The target was UPF0235 protein HVN35_01075 from Methanobacteriaceae.

Target sequence: MNRVQSTAKGITVNIEVSPNSSKFQITGYNQWRQTLEVKIKAPPSKGKANKEIMKEFSKLTGYETEIVSGHKSRRKTLRINGITEQSFVNILKKLKIDL

Starting nanobody, numbered sequentially along the chain: QVQLQESGGGLVQAGGSLRLSCAASEHLDDYTVMGWFRQAPGKEREFVAAILWGLGDTYYADSVKGRFTISRDNAKRTQYLQMSSLKPEDTAVYYCAAKLGYTEDFRPERYSYWGQGTQVTVSS

Predicted complex (target, then binder):
Amino acid sequence: MNRVQSTAKGITVNIEVSPNSSKFQITGYNQWRQTLEVKIKAPPSKGKANKEIMKEFSKLTGYETEIVSGHKSRRKTLRINGITEQSFVNILKKLKIDL
Amino acid sequence: QVQLQESGGGLVQAGGSLRLSCAASEHLDDYTVMGWFRQAPGKEREFVAAILWGLGDTYYADSVKGRFTISRDNAKRTQYLQMSSLKPEDTAVYYCAAKLGYTEDFRPERYSYWGQGTQVTVSS
């Protein structure tokens, strides 16, 4: 229920962000927090971090990504519009990430 | 704006081989899916093969599995389709195509960039 949720417009997924990394990377899934662990290049400035997150998830999936909560927090909820839960899970499996 | 240019098409005898190349005009994002489609006269454009640019994973239509191999050279921004054991039914215009997003949705409507096509003719 909490890892990825289907909506009428796609899915939502909770993420936890680590800034100032050498590259954008989804690194794992935290079963306790039910969050996808994400490293980003941008500094902790929320404007730059949020732009990178939306851009990179949109590129990874081919679907538009919005931040729907946690704009000022390292823990954020994303909505990925138009994608199915199964398609998103399959992408994560290609990256060696099991929910 | 990515532009795609195919080469390597031509006339070949049944049982023969050809290698198609497709060069991209600029660096490809790792999340790019490159691929090939083909269209025979009077038929719809059909999926042939795809490669995930960053990961290297490959996908093939059932009709070409075991005979065709897709690969890429990141430094040259070029993908290749090695076609072997060619049959007359492989005769078509072959199109290089690209999209963003690692979905396994290979419908032509998902692809944003297309080459002009190269003719492959397989004679008996």
């Amino acid at each position: 229920m909490n890892r990825v949720q289907s909506t009428a417009k796609g899915i939502t997924v909770n993420i936890e962000v680590s800034p100032n990394s050498s590259k954008f990377q989804i690194t794992g899934y935290n079963q306790w927090r039910q969050t996808l662990e994400v490293k980003i290049k941008a500094p902790p400035s929320k404007g730059k971090a949020n732009k990178e997150i939306m851009k990179e998830f949109s590129k990874l999936t081919g679907y538009e990504t919005e931040i729907v909560s946690g704009h000022k927090s390292r823990r954020k909820t994303l909505r990925i519009n138009g994608i199915t839960e199964q398609s998103f899970v399959n992408i994560l499996k290609k990256l060696k990430i099991d929910l | 704006q990515v532009q795609l240019q195919e080469s390597g098409g031509g006339l070949v005898q049944a049982g023969g081989s050809l290698r198609l190349s497709c060069a991209a005009s600029e660096h490809l994002d790792d999340y790019t899916v490159m691929g090939w489609f083909r269209q025979a006269p009077g038929k719809e454009r059909e999926f042939v093969a795809a490669i995930l640019w960053g990961l290297g994973d490959t996908y093939y239509a059932d009709s070409v599995k075991g005979r065709f191999t897709i690969s890429r050279d990141n430094a040259k921004r070029t993908q290749y389709l090695q076609m072997s054991s060619l049959k007359p039914e492989d005769t078509a215009v072959y199109y290089c195509a690209a999209k963003l997003g690692y979905t396994e949705d290979f419908r032509p409507e998902r692809y944003s960039y297309w080459g002009q096509g190269t003719q492959v003719t397989v004679s008996s």

All structures and outcomes here were computed rather than measured, with each effect obtained by comparing predictions of the interface.

## Step 1: position 102

The CDR3 swap p.Tyr102Phe gave a predicted loss against the starting design. Both residues formed a backbone-to-backbone hydrogen bond with target Leu60 and rested against target Ile91. Elsewhere, binder Asp57 gained a salt bridge and binder Tyr59 a hydrogen bond, both to target Lys94. These contacts did not explain the cost of removing the hydroxyl, and the starting design remained the current lead.

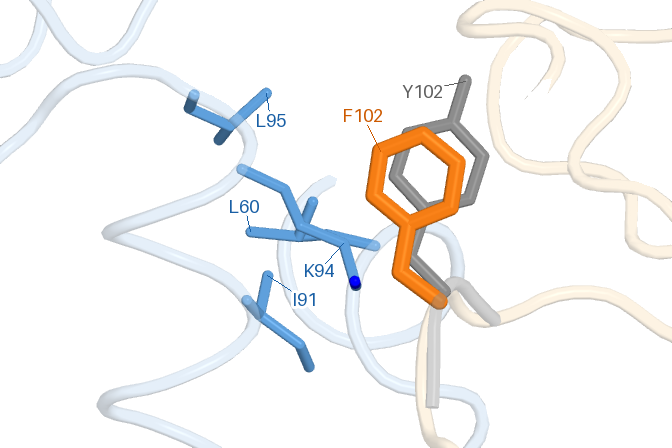
The p.Tyr102Phe swap near target Leu60, Ile91, Lys94 and Leu95, with the old side chain gray, the new one orange and target residues blue. Here and below, any dashes link polar atoms that lie close in one sampled model; some don't hold up in repeat predictions, and the text doesn't count them.

## Step 2: position 31

In CDR1, p.Tyr31Asn produced a large predicted loss. The tyrosine had lain against Lys59 and Leu60 on a target helix, whereas the variant could not be placed on the target with confidence. A small polar amide was probably a poor substitute for a broad ring beside leucine and the hydrocarbon stem of lysine. Tyr31 stayed.

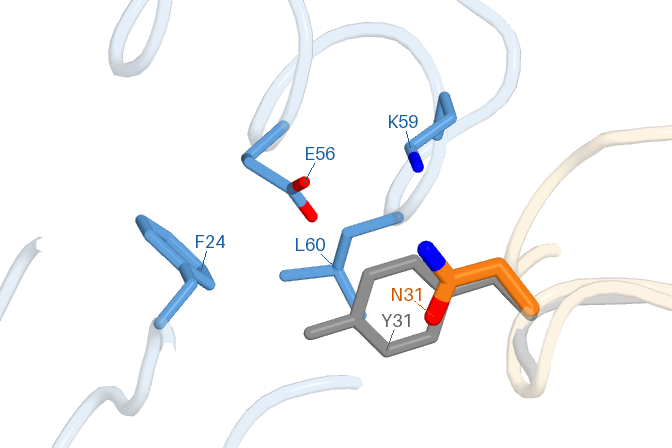
The p.Tyr31Asn variant laid onto the earlier pose, with target Phe24, Glu56, Lys59 and Leu60.

## Step 3: positions 101 and 104

Together, p.Gly101Met and p.Glu104Gln led to a large predicted loss and were dropped. In CDR3, Gly101 had hydrogen-bonded backbone to backbone with target Lys59, while Glu104 had leaned on target Lys94 and formed a salt bridge with it. No reliable binding pose emerged. Methionine might have crowded the close backbone approach, and glutamine lacked the negative charge, but their effects could not be separated.

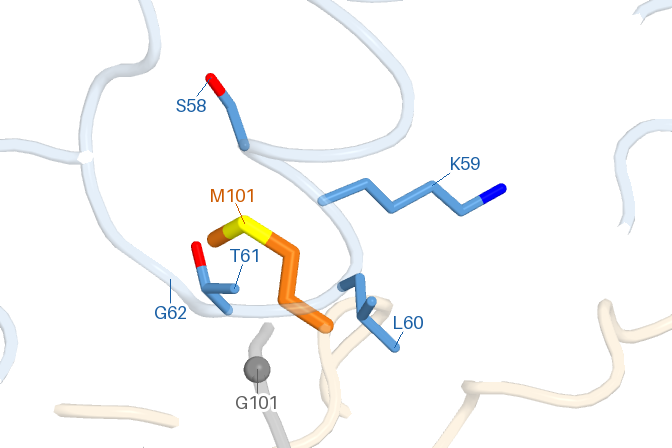
The p.Gly101Met swap beside target Ser58, Lys59, Leu60, Thr61 and Gly62.

## Step 4: positions 103 and 112

Combining p.Thr103Val with p.Ser112Ala brought a predicted gain. In CDR3, Thr103 had only grazed target Thr61, Tyr63 and Ile91, while Val103 settled against target Tyr63, Ile83 and Ser87. Binder Tyr59 also gained a hydrogen bond to target Lys94.

Valine has threonine's shape with a methyl in place of the hydroxyl, which plausibly suited this largely nonpolar patch. Neither residue at 112 touched the target consistently, though the pairing left the credit unassigned. Both swaps entered the current lead.

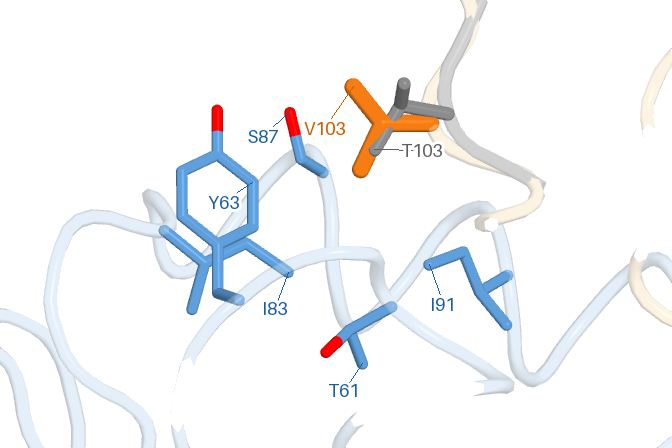
The p.Thr103Val swap among target Thr61, Tyr63, Ile83, Ser87 and Ile91.

## Step 5: positions 31 and 104

The pair p.Tyr31Ala and p.Glu104Tyr caused a large predicted loss, leaving no dependable pose. Alanine removed the ring that had covered target Lys59 and Leu60, and tyrosine removed the charge that had paired with target Lys94. Either could have been enough to unsettle the complex. Neither was kept.

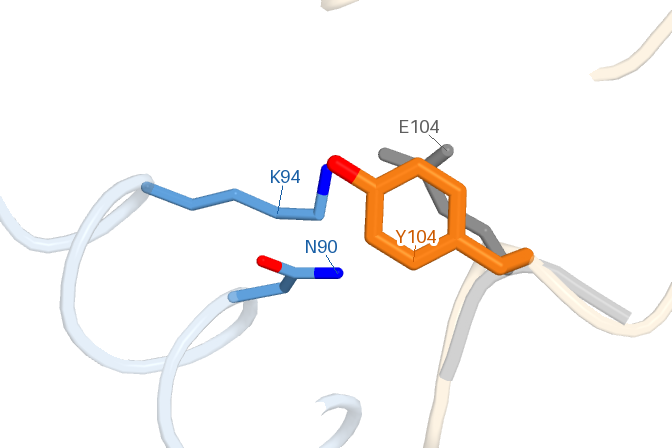
The p.Glu104Tyr swap laid onto the earlier pose, near target Asn90 and Lys94.

## Step 6: positions 100 and 110

A pair of conservative CDR3 swaps, p.Leu100Ile and p.Arg110Lys, came out as a predicted loss. In the current lead, Leu100 only brushed target Lys59 and Gly62. Ile100 packed against that lysine, and binder Val103 added contact with target Thr61. However, Lys110 scarcely reached target Tyr63, where Arg110 had rested. Arginine's flat guanidinium group suits an aromatic neighbour, so its removal may have outweighed the new contacts. Both swaps were discarded.

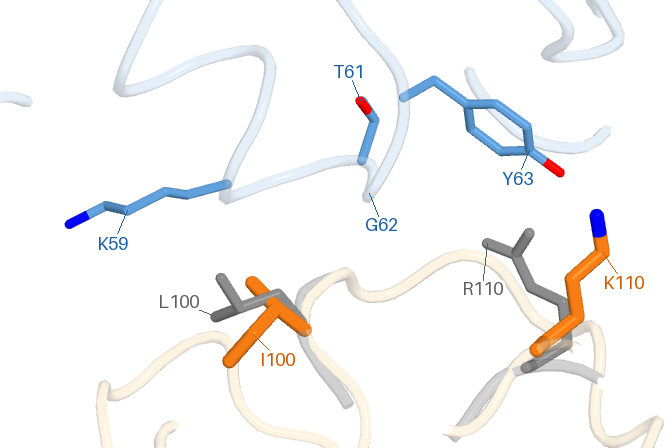
The p.Leu100Ile and p.Arg110Lys swaps with target Lys59, Thr61, Gly62 and Tyr63.

## Step 7: position 102

On its own, p.Tyr102Leu delivered a predicted gain. Leucine preserved the backbone hydrogen bond to target Leu60 and the contact with target Ile91, and now also packed against Leu60. Since phenylalanine had fared worse than tyrosine, simply shedding the hydroxyl was an unlikely explanation. The smaller, branched side chain probably fitted better between these aliphatic helix residues. Leu102 joined the current lead.

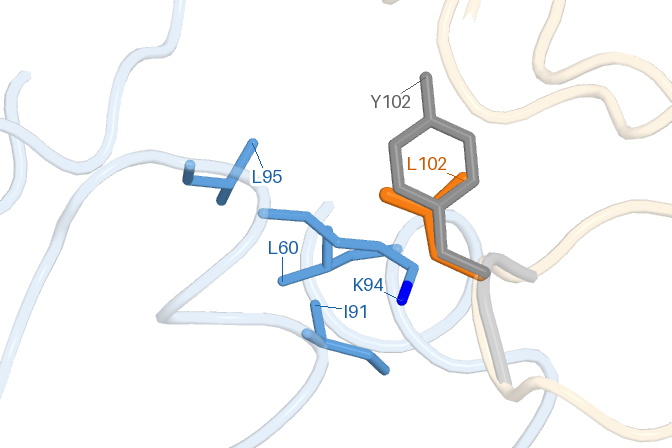
The p.Tyr102Leu swap among target Leu60, Ile91, Lys94 and Leu95.

## Step 8: positions 101 and 104

With p.Gly101Tyr and p.Glu104Gln, the result was a large predicted loss. The variant had no convincing pose. It put a bulky ring where the binder's backbone had met target Lys59, and neutralised the salt-bridge partner of target Lys94. Because Gln104 was shared with step 3, the comparison still could not show which position mattered more. The current lead was unchanged.

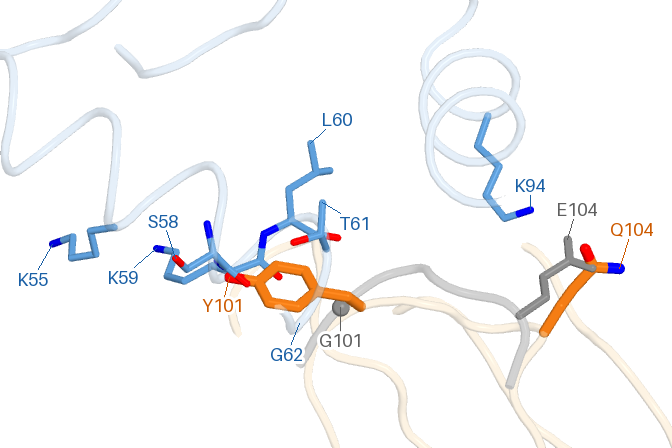
The p.Gly101Tyr and p.Glu104Gln variant laid onto the earlier pose, with target Lys59, Leu60, Gly62 and Lys94.

## Step 9: position 52

The CDR2 swap p.Leu52Asp resulted in a large predicted loss. Leu52 had lain against target Lys94, and with aspartate the binding pose became uncertain. An acid near a lysine can look attractive, but much of a lysine side chain is hydrocarbon. Leucine probably covered that portion, a job poorly suited to a short, charged residue that prefers water. Leu52 was retained.

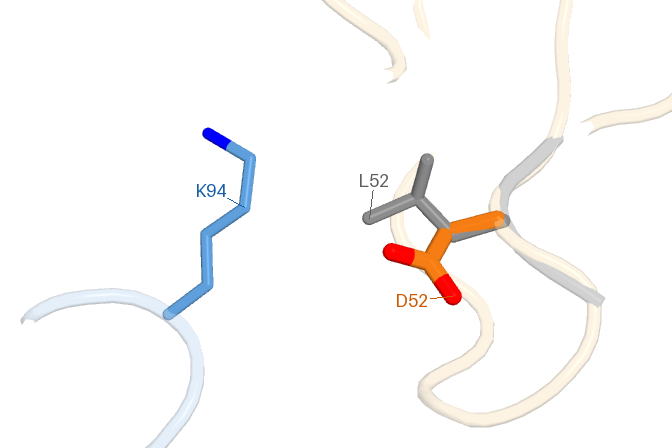
The p.Leu52Asp variant laid onto the earlier pose, beside target Lys94.

## Step 10: positions 31 and 54

Making p.Tyr31Phe alongside p.Gly54Arg yielded a predicted gain. Phe31 kept the tyrosine's contacts with target Lys59 and Leu60 and added one with Phe24 in a target loop. Binder Arg110 also gained a hydrogen bond to the backbone of target Gly62.

Without its hydroxyl, the ring may have nestled more comfortably against the target's phenylalanine. In CDR2, neither Gly54 nor Arg54 made lasting target contact, although an indirect contribution remained possible. Both swaps were carried into the current lead.

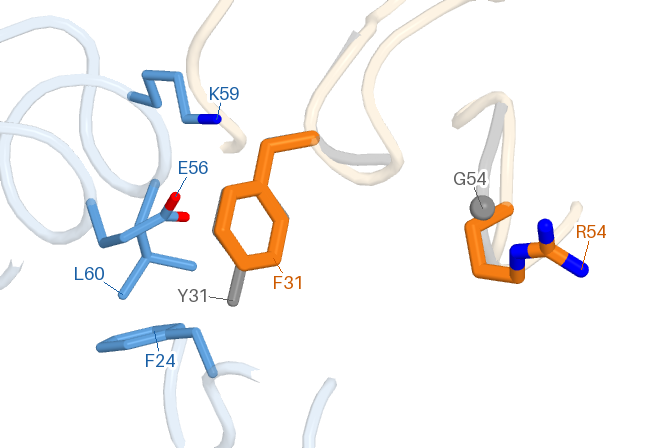
The p.Tyr31Phe and p.Gly54Arg variant with target Phe24, Glu56, Lys59 and Leu60.

## Step 11: positions 100 and 102

Next came p.Leu100Tyr with p.Leu102Val, a large predicted loss. Leu100 had been touching target Lys59, and Leu102 had engaged target Leu60 and Ile91, but the variant lacked a trustworthy pose. Tyrosine may have been too bulky, or valine too short, on either side of the binder's closely approaching Gly101. Both leucines stayed.

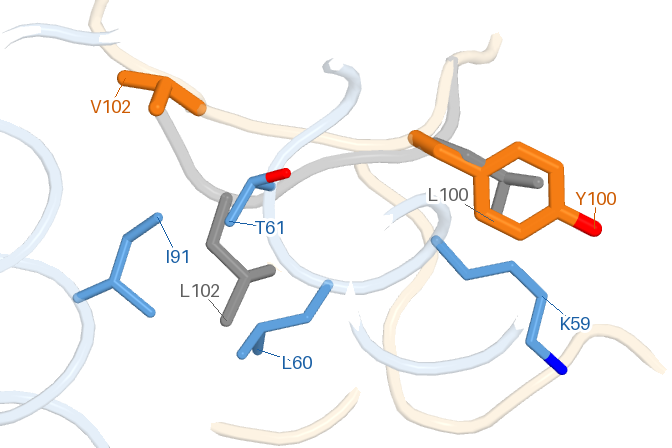
The p.Leu102Val and p.Leu100Tyr variant laid onto the earlier pose, with target Lys59, Leu60, Thr61 and Ile91.

## Step 12: positions 55 and 59

In CDR2, p.Leu55Trp plus p.Tyr59Gln amounted to a large predicted loss. Trp55 kept leucine's contact with target Lys94 and also reached target Leu95, while binder Gln59 lost tyrosine's hydrogen bond to Lys94.

The changes spread further. Binder Phe31, Val103 and Glu104 lost their packing against target Phe24, Ile83 and Lys94, respectively. Binder Asp57 gained a salt bridge to target Lys94, Val103 met target Thr61, and binder Asp105 hydrogen-bonded to target Tyr63. This suggested a shifted, poorer fit, and neither swap was adopted.

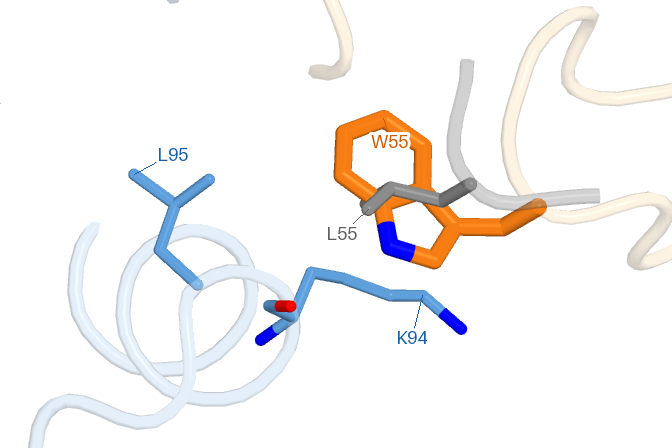
The p.Leu55Trp swap beside target Lys94 and Leu95.

## Step 13: position 31

A single swap, p.Phe31Leu, registered a predicted loss. Leucine still touched target Lys59 and Leu60 but missed target Phe24. Binder Asp29 lost its packing and Gly101 its backbone hydrogen bond with target Lys59, and binder Leu102 no longer packed against target Leu60. The new contacts from binder Asp57, Val103 and Asp105 seen in step 12 reappeared without compensating. The ring seemed to help seat the neighbouring loop as well, and Phe31 was kept.

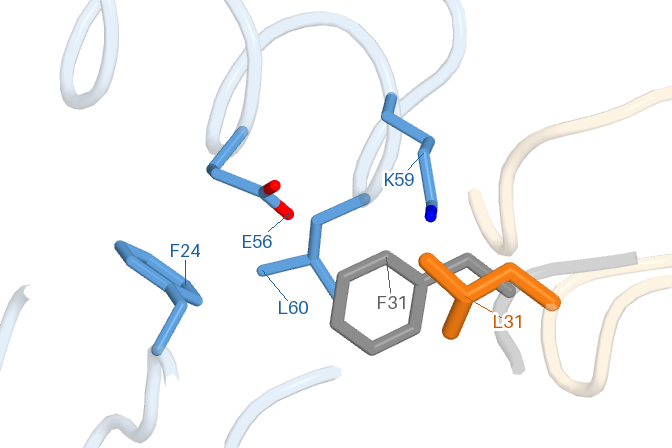
The p.Phe31Leu swap with target Phe24, Glu56, Lys59 and Leu60.

## Step 14: positions 100 and 103

Pairing p.Leu100Asn with p.Val103Phe gave a large predicted loss. Asn100 still touched target Lys59, but Phe103 lay against target Thr61 and Gly62 instead of valine's partners, Tyr63, Ile83 and Ser87. Binder Asp29 and Phe31 stopped packing against target Lys59, and binder Gly101 lost its hydrogen bond there.

Binder Asp30 gained a salt bridge with target Lys23, and binder Leu102 reached target Lys94 and Leu95. The ring may have been too large for valine's niche, displacing the binder, though Asn100 could also have contributed. The current lead stood.

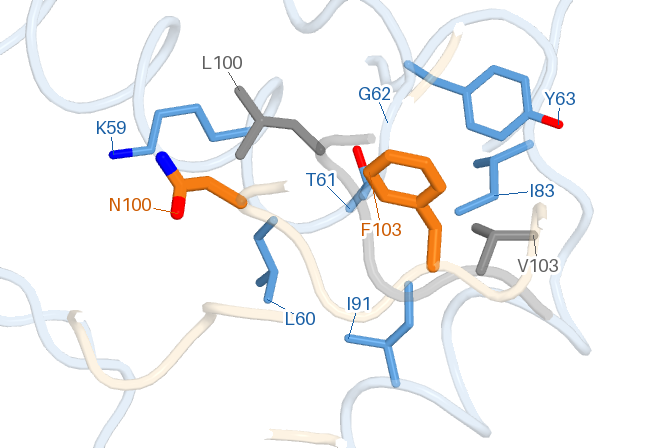
The p.Val103Phe and p.Leu100Asn swaps with target Lys59, Thr61, Gly62, Tyr63 and Ile83.

## Step 15: positions 31 and 55

For p.Phe31Met with p.Leu55Gln, the outcome was a large predicted loss. Met31 held on to target Lys59 and Leu60 but not Phe24. Gln55 only skimmed target Lys94 and Leu95, where leucine had packed against the lysine. Binder Val103 also lost target Ile83 and Ser87. Nonpolar packing appeared to weaken in several places at once, and both swaps were set aside.

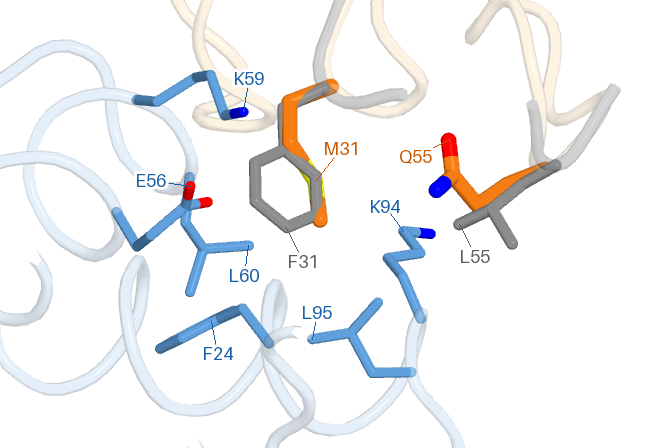
The p.Phe31Met and p.Leu55Gln swaps with target Phe24, Lys59, Leu60, Lys94 and Leu95.

## Step 16: positions 101 and 102

The adjacent swaps p.Gly101Gln and p.Leu102Tyr incurred a large predicted loss, with no credible pose. They enlarged both residues whose backbones had hydrogen-bonded to target Lys59 and Leu60, possibly obstructing that close approach. Every replacement of Gly101 had now cost the pose, but always in company with another swap. Neither change was taken forward.

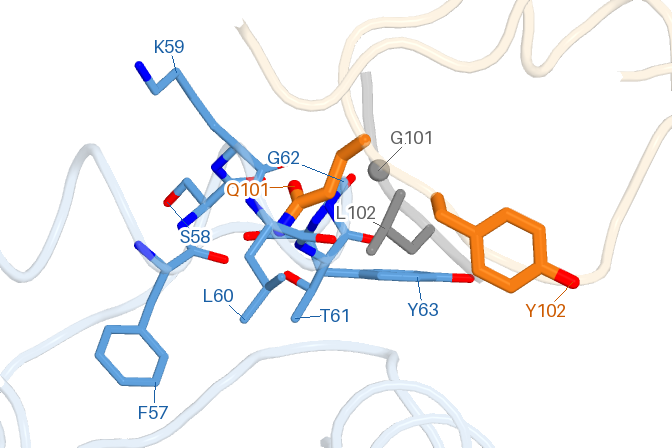
The p.Leu102Tyr and p.Gly101Gln variant laid onto the earlier pose, with target Lys59, Leu60, Thr61 and Gly62.

## Step 17: position 102

Restoring the starting residue alone, p.Leu102Tyr, meant a large predicted loss. Tyrosine kept the backbone hydrogen bond to target Leu60, packed against Leu60 and Ile91, and even added target Lys94. The contacts therefore did not account for the drop, although it agreed with the preference for leucine in step 7. It also showed that step 16 could have suffered from tyrosine alone. Leu102 remained.

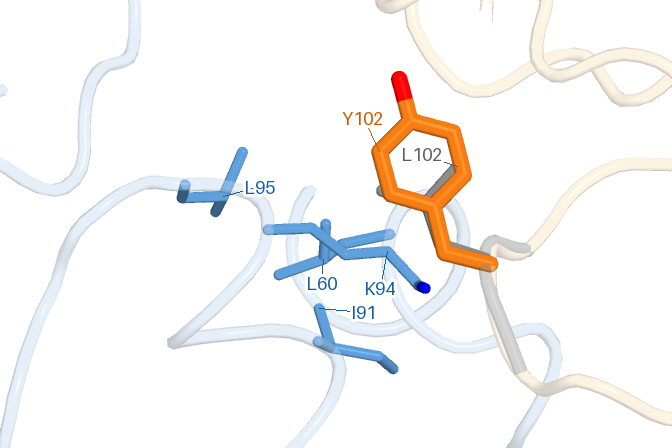
The p.Leu102Tyr swap among target Leu60, Ile91, Lys94 and Leu95.

## Step 18: position 31

The swap p.Phe31Val showed a large predicted loss. Valine touched target Lys59 and Leu60 but fell short of target Phe24, and a new salt bridge from binder Asp57 to target Lys94 did not make up the difference. Valine cost more than leucine had, consistent with this site preferring a large nonpolar surface. Phe31 stayed in the current lead.

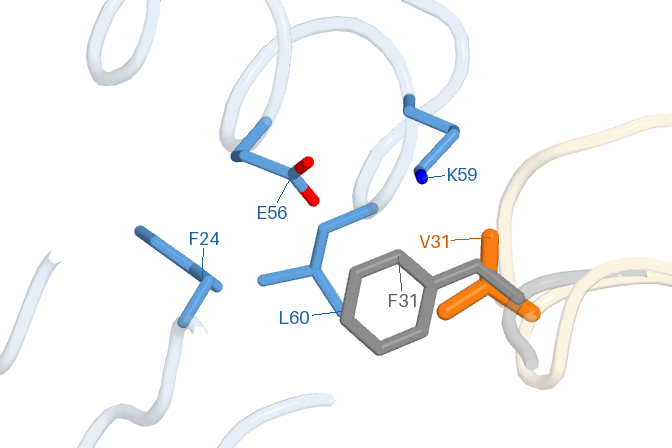
The p.Phe31Val swap with target Phe24, Glu56, Lys59 and Leu60.

## The resulting design and the target's preferences

The best design overall came from step 10 and carried p.Tyr31Phe, p.Gly54Arg, p.Tyr102Leu, p.Thr103Val and p.Ser112Ala. It represented a large predicted gain over the start, with a confidently modelled interface.

Final sequence: QVQLQESGGGLVQAGGSLRLSCAASEHLDDFTVMGWFRQAPGKEREFVAAILWRLGDTYYADSVKGRFTISRDNAKRTQYLQMSSLKPEDTAVYYCAAKLGLVEDFRPERYAYWGQGTQVTVSS

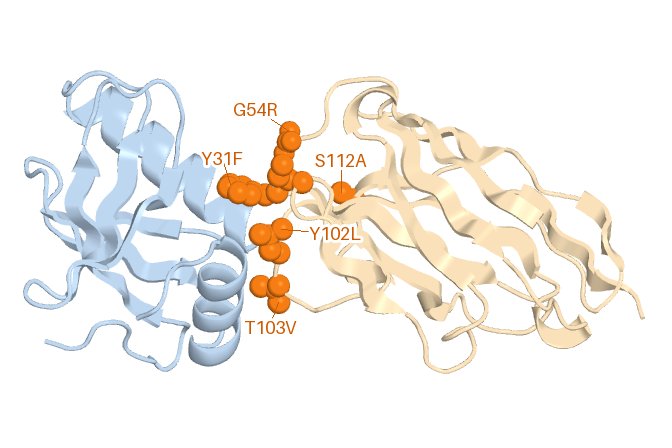
The whole final complex, with the target pale blue, the binder pale orange and side chains that differ from the start as orange spheres.

The predictions favored well-fitted nonpolar side chains: an aromatic ring at binder position 31, preferably phenylalanine, against target Phe24, Lys59 and Leu60; leucine at 102 against target Leu60 and Ile91; and compact valine at 103 against target Tyr63, Ile83 and Ser87. Binder Gly101 and Leu102 supplied backbone hydrogen bonds to target Lys59 and Leu60, while binder Arg110 engaged target Gly62 and Tyr63.

The modelled interface also surrounded the target's lysines with both nonpolar and polar partners. Target Lys59 had binder Leu100 for packing and Asp29 for a salt bridge. Target Lys94 had binder Leu52 and Leu55 for packing, Tyr59 for a hydrogen bond and Glu104 for a salt bridge. Asp29 was never varied, and evidence for binder positions 55, 59, 100, 101, 103, 104 and 110 came only from paired swaps.

The predictions argued most directly against small or non-aromatic residues at binder position 31, aspartate at 52 and aromatic rings at 102. More tentatively, they discouraged any side chain at 101, bulk at 103 and removal of the charge at 104. Extra contacts at the expense of this central packing were not favored.